Q: The target is a NodB homology domain-containing protein from Actinomycetes, possibly just one domain of it. Its sequence is: MSHAGTAPMPLILMYHSVDHYTEDPHLVTVTPQRFQRQMDWLRARGWRGVSVGELLEAQERGAARGLVGLTFDDGYADFAEHVVPTLQRVGFTGTVFVVAGEIGATNRWDTGPRKALMTTAQLRAVAAAGMEVGCHGDRHLSLPGTDAAALDDELNTSRDTLQNLLQRPVTGFAYPYGHAGEREIAAVRDAGYGYACAIRPERAGAHALARTYVGDRDHRLRLRAKVARHQWEWKVRV

The starting design, a 77-residue minibinder, is: MKKDIEIKQLKKGVYEFFSKEEGIVLIVSNGKIYAFKFDDDKDDVTLIMSDDDNSPESHEKFFKEYPDFKELYEEVK

In silico complex, binder last:
């Protein structure tokens, strides 16, 4: 069961916010009802939603069959309010990637409607509930445009903040906007992250994991197609 | 005639095909075709054949536009 010199790529889905909305100019929101149906669909088809950390550990043991990584970028408060209760009801876990410098604040990096980010208390609660907390930078900067000092803050200062708050290791990173060149991938690896999530990286690997966006229009058929496309494009072992 | 189309049997009578060049996922189930076309620039997917469109005429139109799938479909239908 070997592929010459490449690790198998996992199946990972990318969410941001799960909440009610009237405006969603950046296409980052799935309603709670839609999310519930998407989770029910996954379970009905024999998938088990897990954190990326769990998925990668299972992959090392040859036990990743039927697992799908569930990831949620930015650290919106609705992760604690809507996502965790839904995941718990279906027996799933997931990973939330948190913008460390904006804990308790709002999504200041986007124009349009303000969305609350998790407080310290909510972060601790979702971690205690069995969710993985990963790092999404300090200020949600696009990393390729940063100088070395800013890059260091986005990778190391941010992780230190999260680890101090949680008193747990933070092993995963997700690139804001999915933007990562060779410099940023090397920097994340050299900083000691065990993995990093992109979106559609030019070259996938442990520090540039591919993820498939899931939105509020993704009914059963569209979600099936997105999962299939991910599996084929990234050669995910099924 | 084949353009690097990947094939997988999902279960008895159900097949999945992927063309990276066309950006298409095709699922064949009991002779029916479900076809999805991806547009990476818009991060979007379009359902271009579904349960309601599986007439012989719709199949003919689909294979006229995407001929590389026809031989593969005939092998598994």
């Amino acid at each position: 069961m070997s592929h010459a010199g490449t690790a198998p790529m996992p199946l990972i889905l990318m969410y941001h916010s799960v909440d009610h909305y009237t405006e969603d100019p950046h296409l980052v929101t799935v309603t709670p009802q839609r999310f519930q149906r998407q989770m029910d669909w996954l379970r009905a088809r024999g998938w088990r939603g897990v954190s990326v950390g769990e998925l990668l550990e299972a992959q090392e043991r040859g036990a990743a069959r039927g697992l799908v990584g569930l990831t949620f970028d930015d650290g919106y408060a609705d992760f604690a309010e809507h996502v965790v209760p839904t995941l718990q009801r279906v027996g799933f876990t997931g990973t939330v990637f948190v913008v460390a410098g904006e804990i308790g604040a709002t999504n200041r990096w986007d124009t349009g409607p303000r969305k609350a980010l998790m407080t310290t208390a909510q972060l601790r609660a979702v971690a205690a509930a069995g969710m993985e907390v990963g790092c999404h930078g300090d200020r949600h900067l696009s990393l390729p445009g940063t100088d070395a000092a800013a890059l260091d803050d986005e990778l190391n200062t941010s992780r230190d903040t999260l680890q101090n708050l949680l008193q747990r290791p933070v092993t995963g990173f997700a690139y804001p906007y999915g933007h990562a060149g060779e410099r940023e991938i090397a920097a994340v690896r050299d900083a000691g992250y065990g993995y990093a999530c992109a979106i559609r990286p030019e070259r996938a690997g442990a520090h540039a994991l591919a993820r498939t966006y899931v939105g509020d229009r993704d009914h059963r058929l569209r979600l099936r197609a997105k999962v299939a496309r991910h599996q084929w494009e990234w050669k995910v072992r099924v | 005639m084949k353009k690097d189309i990947e094939i997988k049997q999902l279960k008895k009578g159900v097949y999945e095909f992927f063309s990276k060049e066309e950006g298409i996922v095709l699922i064949v189930s009991n002779g029916k075709i479900y076809a999805f076309k991806f547009d990476d620039d818009k991060d979007d997917v379009t359902l271009i054949m579904s349960d309601d469109d599986n007439s012989p005429e719709s199949h003919e139109k689909f294979f006229k536009e995407y001929p590389d799938f026809k031989e593969l479909y005939e092998e598994v239908k």

Where do they meet?

A: All structures and binding outcomes here are computer predictions, not measurements. The binder lays its strands against a helical stretch of the target, where Leu221, Ala225, Ala228 and Trp232 offer nonpolar surface among Arg222, Arg224, Lys226, Arg229 and Glu233. An acidic binder loop reaches the target's Arg200, Tyr213 and Arg217.

Q: The first trial edits the binder's valine 14 to glutamate and phenylalanine 18 to tyrosine. Should that bind worse than the start?

A: No, it is predicted to bind better, and becomes the current lead. On strand 2, Glu14 forms a salt bridge with the target's Arg224, where valine had no lasting contact. Tyr18 keeps the ring against Arg229 and Trp232 and adds a hydrogen bond to Glu233. Either edit could explain the gain.

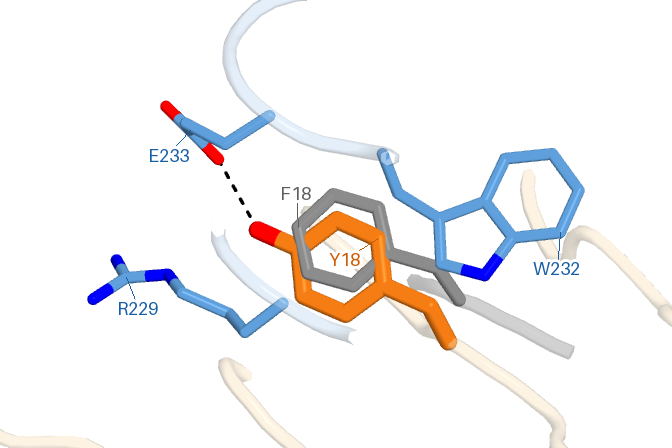
Phenylalanine 18 to tyrosine beside Arg229, Trp232 and Glu233, with the old side chain gray, the new one orange and target residues blue. These views use one predicted model apiece and draw its polar contacts as dashes; only those that persist from model to model count as bonds in the text.

Q: Are isoleucine 27 to methionine, aspartate 44 to glutamate and valine 45 to glutamate likely to hurt the interaction?

A: Yes, badly, in the prediction. In the current lead, Ile27 on strand 3 rests on the target's Arg224 and Ala225, while the loop's Asp44 pairs with Arg217 and Val45 holds Arg222 through its backbone. The variant cannot be placed reliably, so there are no new contacts to explain the loss.

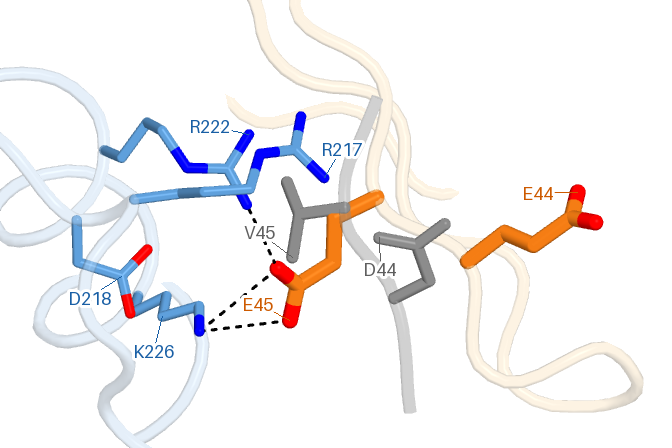
Valine 45 to glutamate and aspartate 44 to glutamate, with the target's Arg217, Asp218, Arg222 and Lys226.

Q: Would aspartate 43 to glycine bind less well?

A: No, about as well, by prediction, and the current lead stays. Removing this loop side chain gives up its contact with the target's Tyr213, which suggests that contact contributes little here.

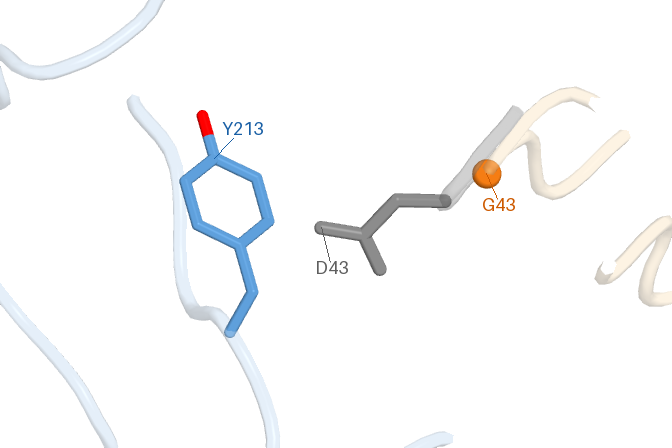
Aspartate 43 to glycine beside the target's Tyr213.

Q: Should glutamate 16 to aspartate weaken binding?

A: No, predicted binding improves, and the edit is kept. Asp16 on strand 2 retains the salt bridge to the target's Arg224 and now lies against Ala228 and Trp232, while the binder's Ile27 reaches Leu221. One methylene shorter, aspartate may let the sheet sit closer without sacrificing the charge.

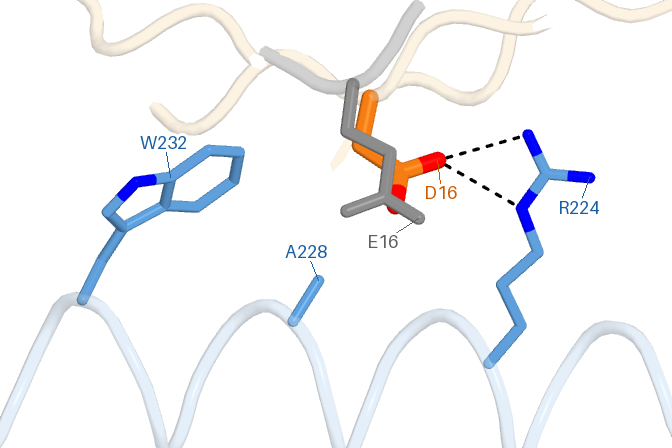
Glutamate 16 to aspartate with the target's Arg224, Ala228 and Trp232.

Q: Are glutamate 6 to isoleucine, phenylalanine 17 to valine and aspartate 40 to tryptophan likely to hurt?

A: Yes, modelled binding is worse. Ile6 touches the target's Trp232 as glutamate did, and Val17 loses only a faint contact with it. In the loop, Trp40 spreads over Arg200, Arg229 and Glu233 but forfeits aspartate's salt bridges to those arginines. The lost charge may matter, though the edits are not separated.

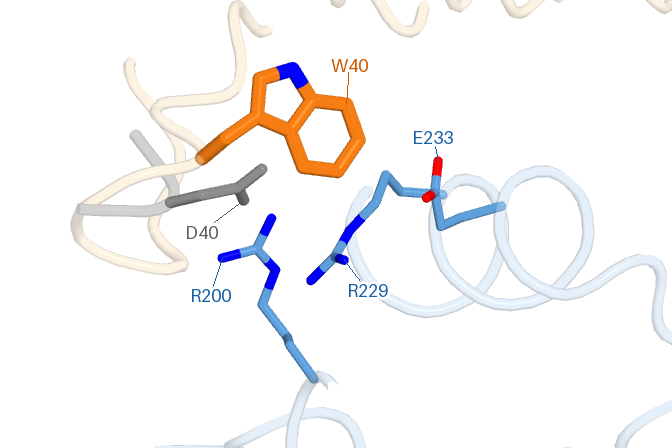
Aspartate 40 to tryptophan with the target's Arg200, Arg229 and Glu233.

Q: Would glutamate 6 to lysine with lysine 42 to glycine bind less well?

A: No, it is computed to bind better and becomes the current lead. Lys6 on strand 1 still lies on the target's Trp232, and Gly42 in the loop only grazes Arg229. The binder's Val28 gains a backbone hydrogen bond to Arg224, while Asp40 lets go of Arg200. Removing a lysine near so many arginines might help, but the contacts give no clear explanation.

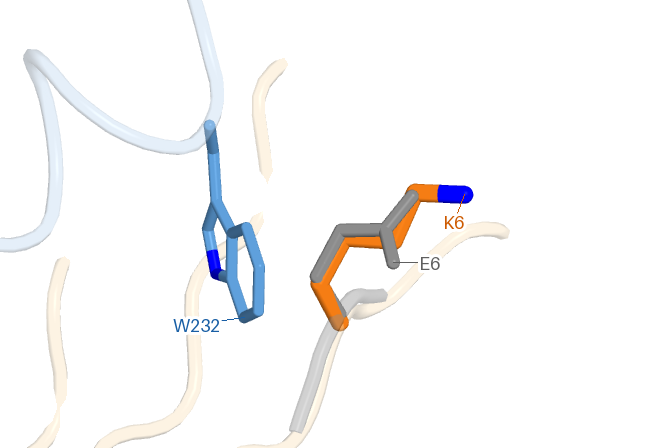
Glutamate 6 to lysine beside the target's Trp232.

Q: Should valine 25 to glycine with isoleucine 27 to phenylalanine bind worse?

A: Yes, far worse, according to the prediction. Both sit on strand 3. Glycine abandons valine's contacts with the target's Ala225 and Arg229, and Phe27 trades Leu221 for Ala228. The binder's Glu14 and Tyr15 also lose their bonds to Arg224. A cavity beside a bulky ring probably disturbs the sheet's seating.

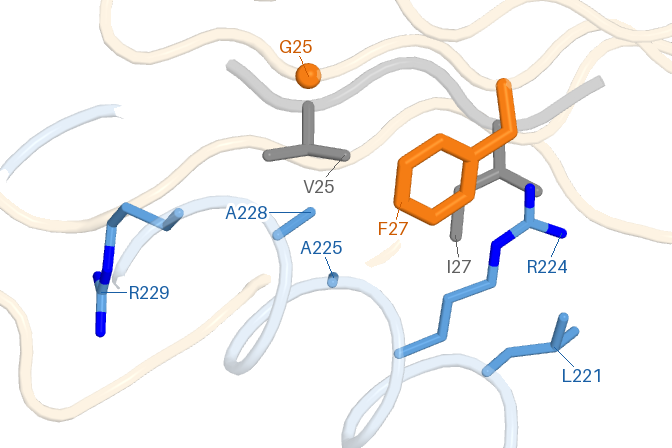
Isoleucine 27 to phenylalanine and valine 25 to glycine, with the target's Leu221, Arg224, Ala225, Ala228 and Arg229.

Q: Are tyrosine 18 to phenylalanine, valine 25 to leucine and asparagine 30 to aspartate likely to hurt?

A: Yes, the predicted loss is large. Phe18 keeps the ring contacts but has no hydroxyl for the target's Glu233. Leu25 shifts from Arg229 to Ala228, which the binder's Asp16 no longer touches, suggesting crowding. Loop position 30 stays clear of the target either way.

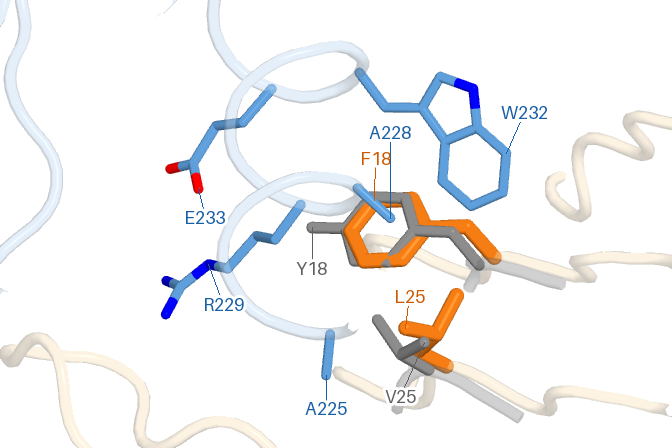
Tyrosine 18 to phenylalanine and valine 25 to leucine, with the target's Ala225, Ala228, Arg229, Trp232 and Glu233.

Q: Would leucine 10 to phenylalanine, tyrosine 34 to arginine and aspartate 40 to arginine bind less well?

A: Yes, much less well, as modelled. On strand 1, Phe10 only brushes the target's Arg224, where leucine sat firmly. Arg34 on strand 4 still meets Leu221, and position 40 has no stable contact before or after. Adding positive charge toward an arginine-rich surface is a plausible cause.

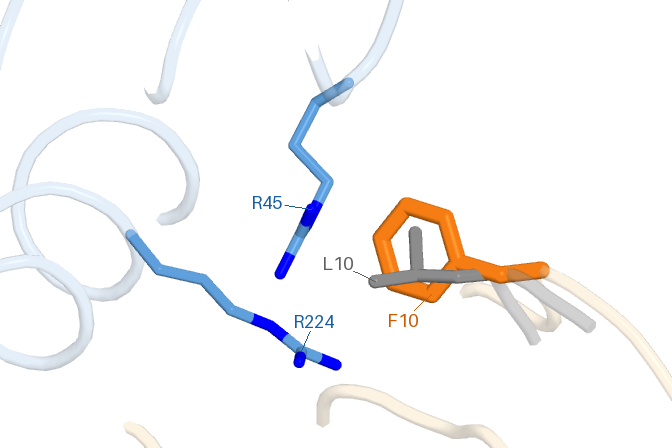
Leucine 10 to phenylalanine with the target's Arg45 and Arg224.

Q: Should lysine 20 to arginine with aspartate 40 to serine bind worse?

A: Yes, predicted binding falls. The loop's Arg20 keeps the salt bridge to the target's Glu233, though its packing moves to Val236. Ser40, like the aspartate, stays out of contact. The contacts explain little, but losing an acid could reduce longer-range attraction.

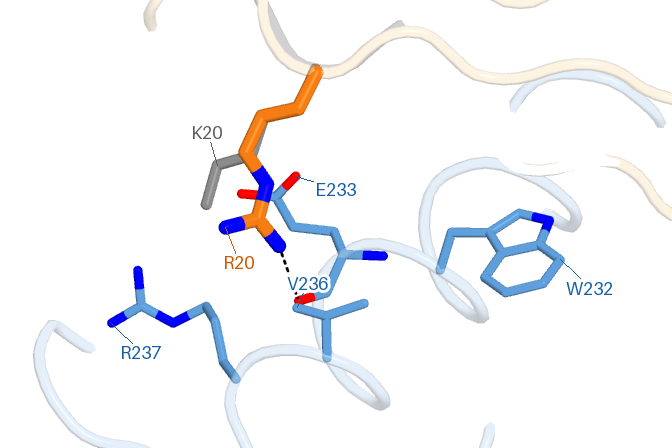
Lysine 20 to arginine with the target's Trp232, Glu233, Val236 and Arg237.

Q: Are lysine 8 to glutamate, aspartate 41 to asparagine and valine 45 to proline likely to hurt?

A: No, they are predicted to help, and all join the current lead. Glu8, like lysine, only skims the target's Gln231 and Trp232. Asn41 hydrogen-bonds to Arg200, where aspartate had no lasting contact. Pro45 keeps the backbone bond to Arg222 and adds packing on Lys226. The binder's Asp43 now also engages Arg200 and Lys226. Proline may steady the loop, but no edit can be credited alone.

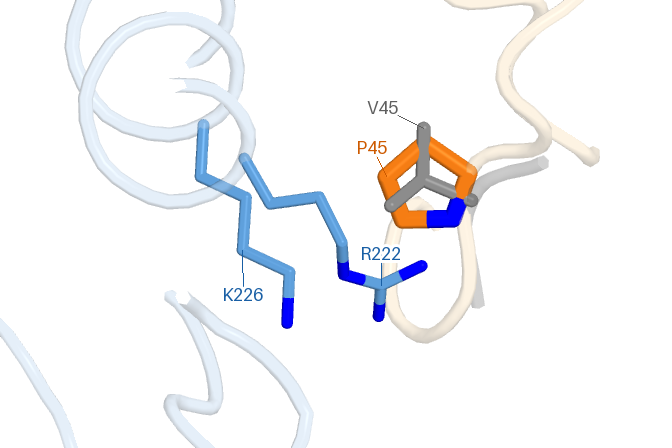
Valine 45 to proline with the target's Arg222 and Lys226.

Q: Would phenylalanine 38 to valine with aspartate 44 to glutamate bind less well?

A: Yes, far less well, by prediction. On strand 4, phenylalanine covers the target's Ala225, Lys226 and Arg229, whereas valine reaches only Arg229. The longer Glu44 keeps Arg222 and swaps Arg217 for Lys226, but approaches the negatively charged Asp218. Lost packing and repulsion could both contribute.

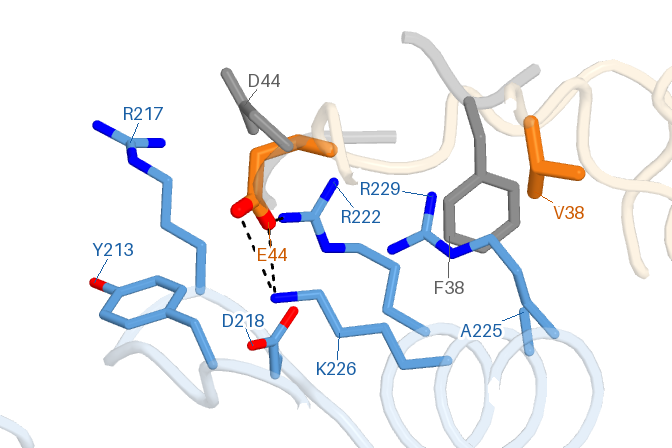
Aspartate 44 to glutamate and phenylalanine 38 to valine, with the target's Arg217, Asp218, Arg222, Ala225, Lys226 and Arg229.

Q: Should isoleucine 7 to arginine, aspartate 16 to tryptophan and phenylalanine 36 to tyrosine bind worse?

A: Yes, computed binding drops sharply. Arg7 remains marginal at the target's Trp232, and Tyr36 keeps phenylalanine's contacts with Leu221, Arg222 and Ala225. Trp16 covers more helix but loses the Arg224 salt bridge, and the binder's Ile27 comes off Arg224 and Ala225. The large ring may wedge the surfaces apart.

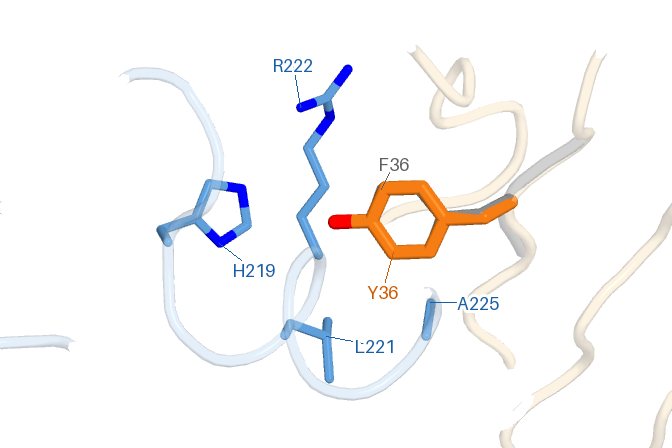
Phenylalanine 36 to tyrosine with the target's His219, Leu221, Arg222 and Ala225.

Q: Are aspartate 16 to glutamate and tyrosine 18 to alanine likely to hurt?

A: Yes, severely, in the prediction. Glu16 keeps the target's Arg224 and adds a salt bridge to Arg45, but it reverses an edit that helped alone. Ala18 touches only Trp232, giving up Arg229 and Glu233, and the binder's Lys20 loses Glu233 too. The missing tyrosine probably accounts for part of the drop.

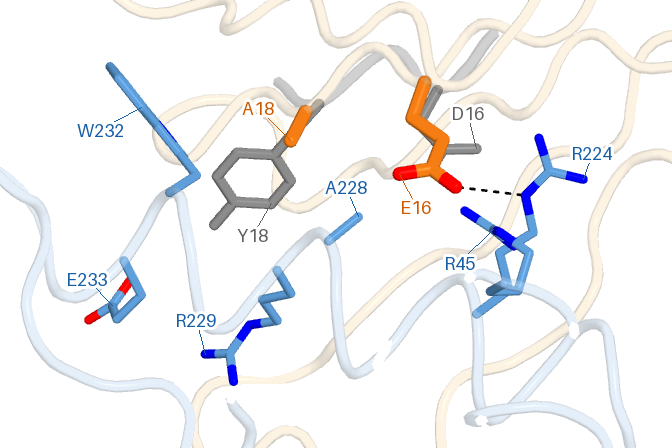
Aspartate 16 to glutamate and tyrosine 18 to alanine, with the target's Arg45, Arg224, Ala228, Arg229, Trp232 and Glu233.

Q: Would valine 25 to lysine with isoleucine 27 to aspartate bind less well?

A: Yes, it is expected to bind far less well. Lys25 leaves the target's Arg229 and brings positive charge near Arg224. Asp27 pairs with Arg224 but loses Leu221 and Ala225. Burying charges against this nonpolar patch probably costs more than the salt bridge repays.

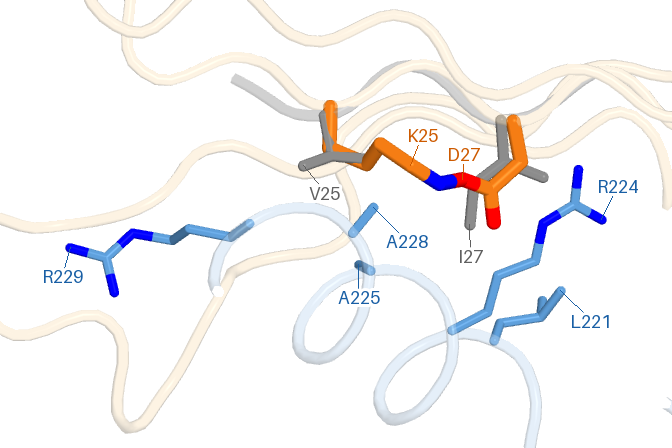
Valine 25 to lysine and isoleucine 27 to aspartate, with the target's Leu221, Arg224, Ala225, Ala228 and Arg229.

Q: Should leucine 10 to phenylalanine with phenylalanine 38 to tryptophan bind worse?

A: Yes, modelled binding is weaker. Both keep their target partners: Arg45 for position 10, and Ala225, Lys226 and Arg229 for position 38. However, the binder's Asn41 stops packing on Arg200, Asp43 leaves Tyr213, and Asp44 nears Asp218. The extra bulk may displace the loop.

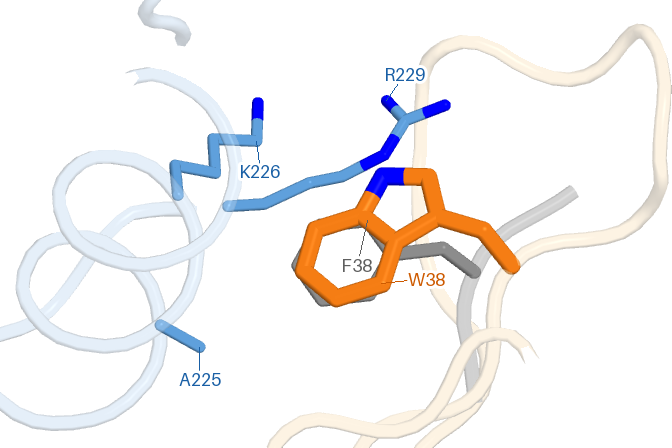
Phenylalanine 38 to tryptophan with the target's Ala225, Lys226 and Arg229.

Q: Are glutamate 14 to valine, tyrosine 34 to lysine and phenylalanine 38 to histidine likely to hurt?

A: Yes, the predicted loss is large, and no trustworthy arrangement of the complex emerges. The edits remove the acid paired with the target's Arg224, replace the ring on Leu221 with a positive charge, and put a smaller, polar ring where phenylalanine covered Ala225. Which matters most is unknown.

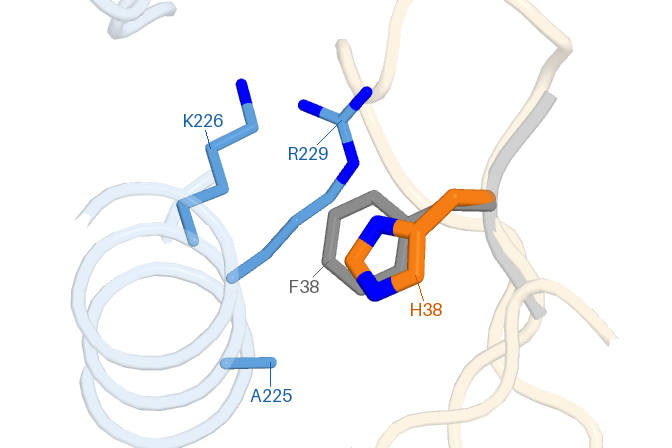
Phenylalanine 38 to histidine, laid onto the earlier design's pose, with the target's Ala225, Lys226 and Arg229.

Q: Which design is best overall?

A: The one from the eleventh trial, predicted to bind far better than the start, with a confidently modelled interface. Its new residues are Lys6, Glu8, Glu14, Asp16, Tyr18, Asn41, Gly42 and Pro45. Its sequence is: MKKDIKIEQLKKGEYDFYSKEEGIVLIVSNGKIYAFKFDDNGDDPTLIMSDDDNSPESHEKFFKEYPDFKELYEEVK

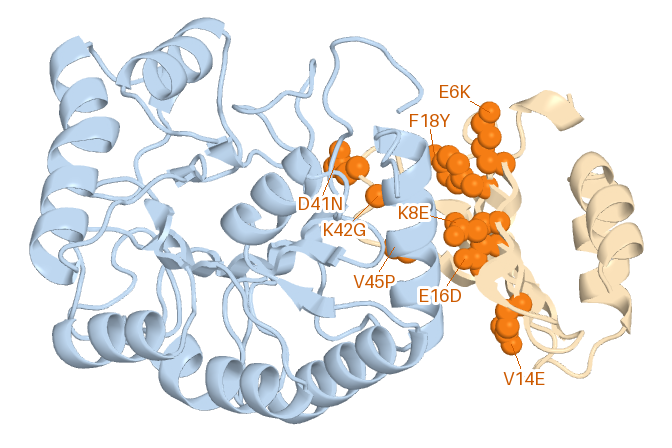
The whole final complex, target pale blue and binder pale orange, with side chains that differ from the start as orange spheres.

Q: What does this target want from a binder?

A: The predictions favor a snug nonpolar center: the binder's Val25, Ile27, Tyr34, Phe36 and Phe38 over the helix around the target's Leu221 and Ala225. At the edge, they favor acids at binder positions 14 and 16 for Arg224, with the shorter aspartate at 16. Tyr18 supplies a ring for Arg229 and Trp232 and a hydroxyl for Glu233, which Lys20 also engages. In the binder's loop, Asn41 and Asp43 meet Arg200, Asp44 pairs with Arg217 and Arg222, and Pro45 rests on Arg222 and Lys226.

The predictions disfavor cavities, extra bulk or charges in the center, added positive charge facing the arginines, and a longer acid at 44 near the target's Asp218. Most edits come in groups, so these preferences are inferences, with aspartate at 16 the only gain isolated on its own.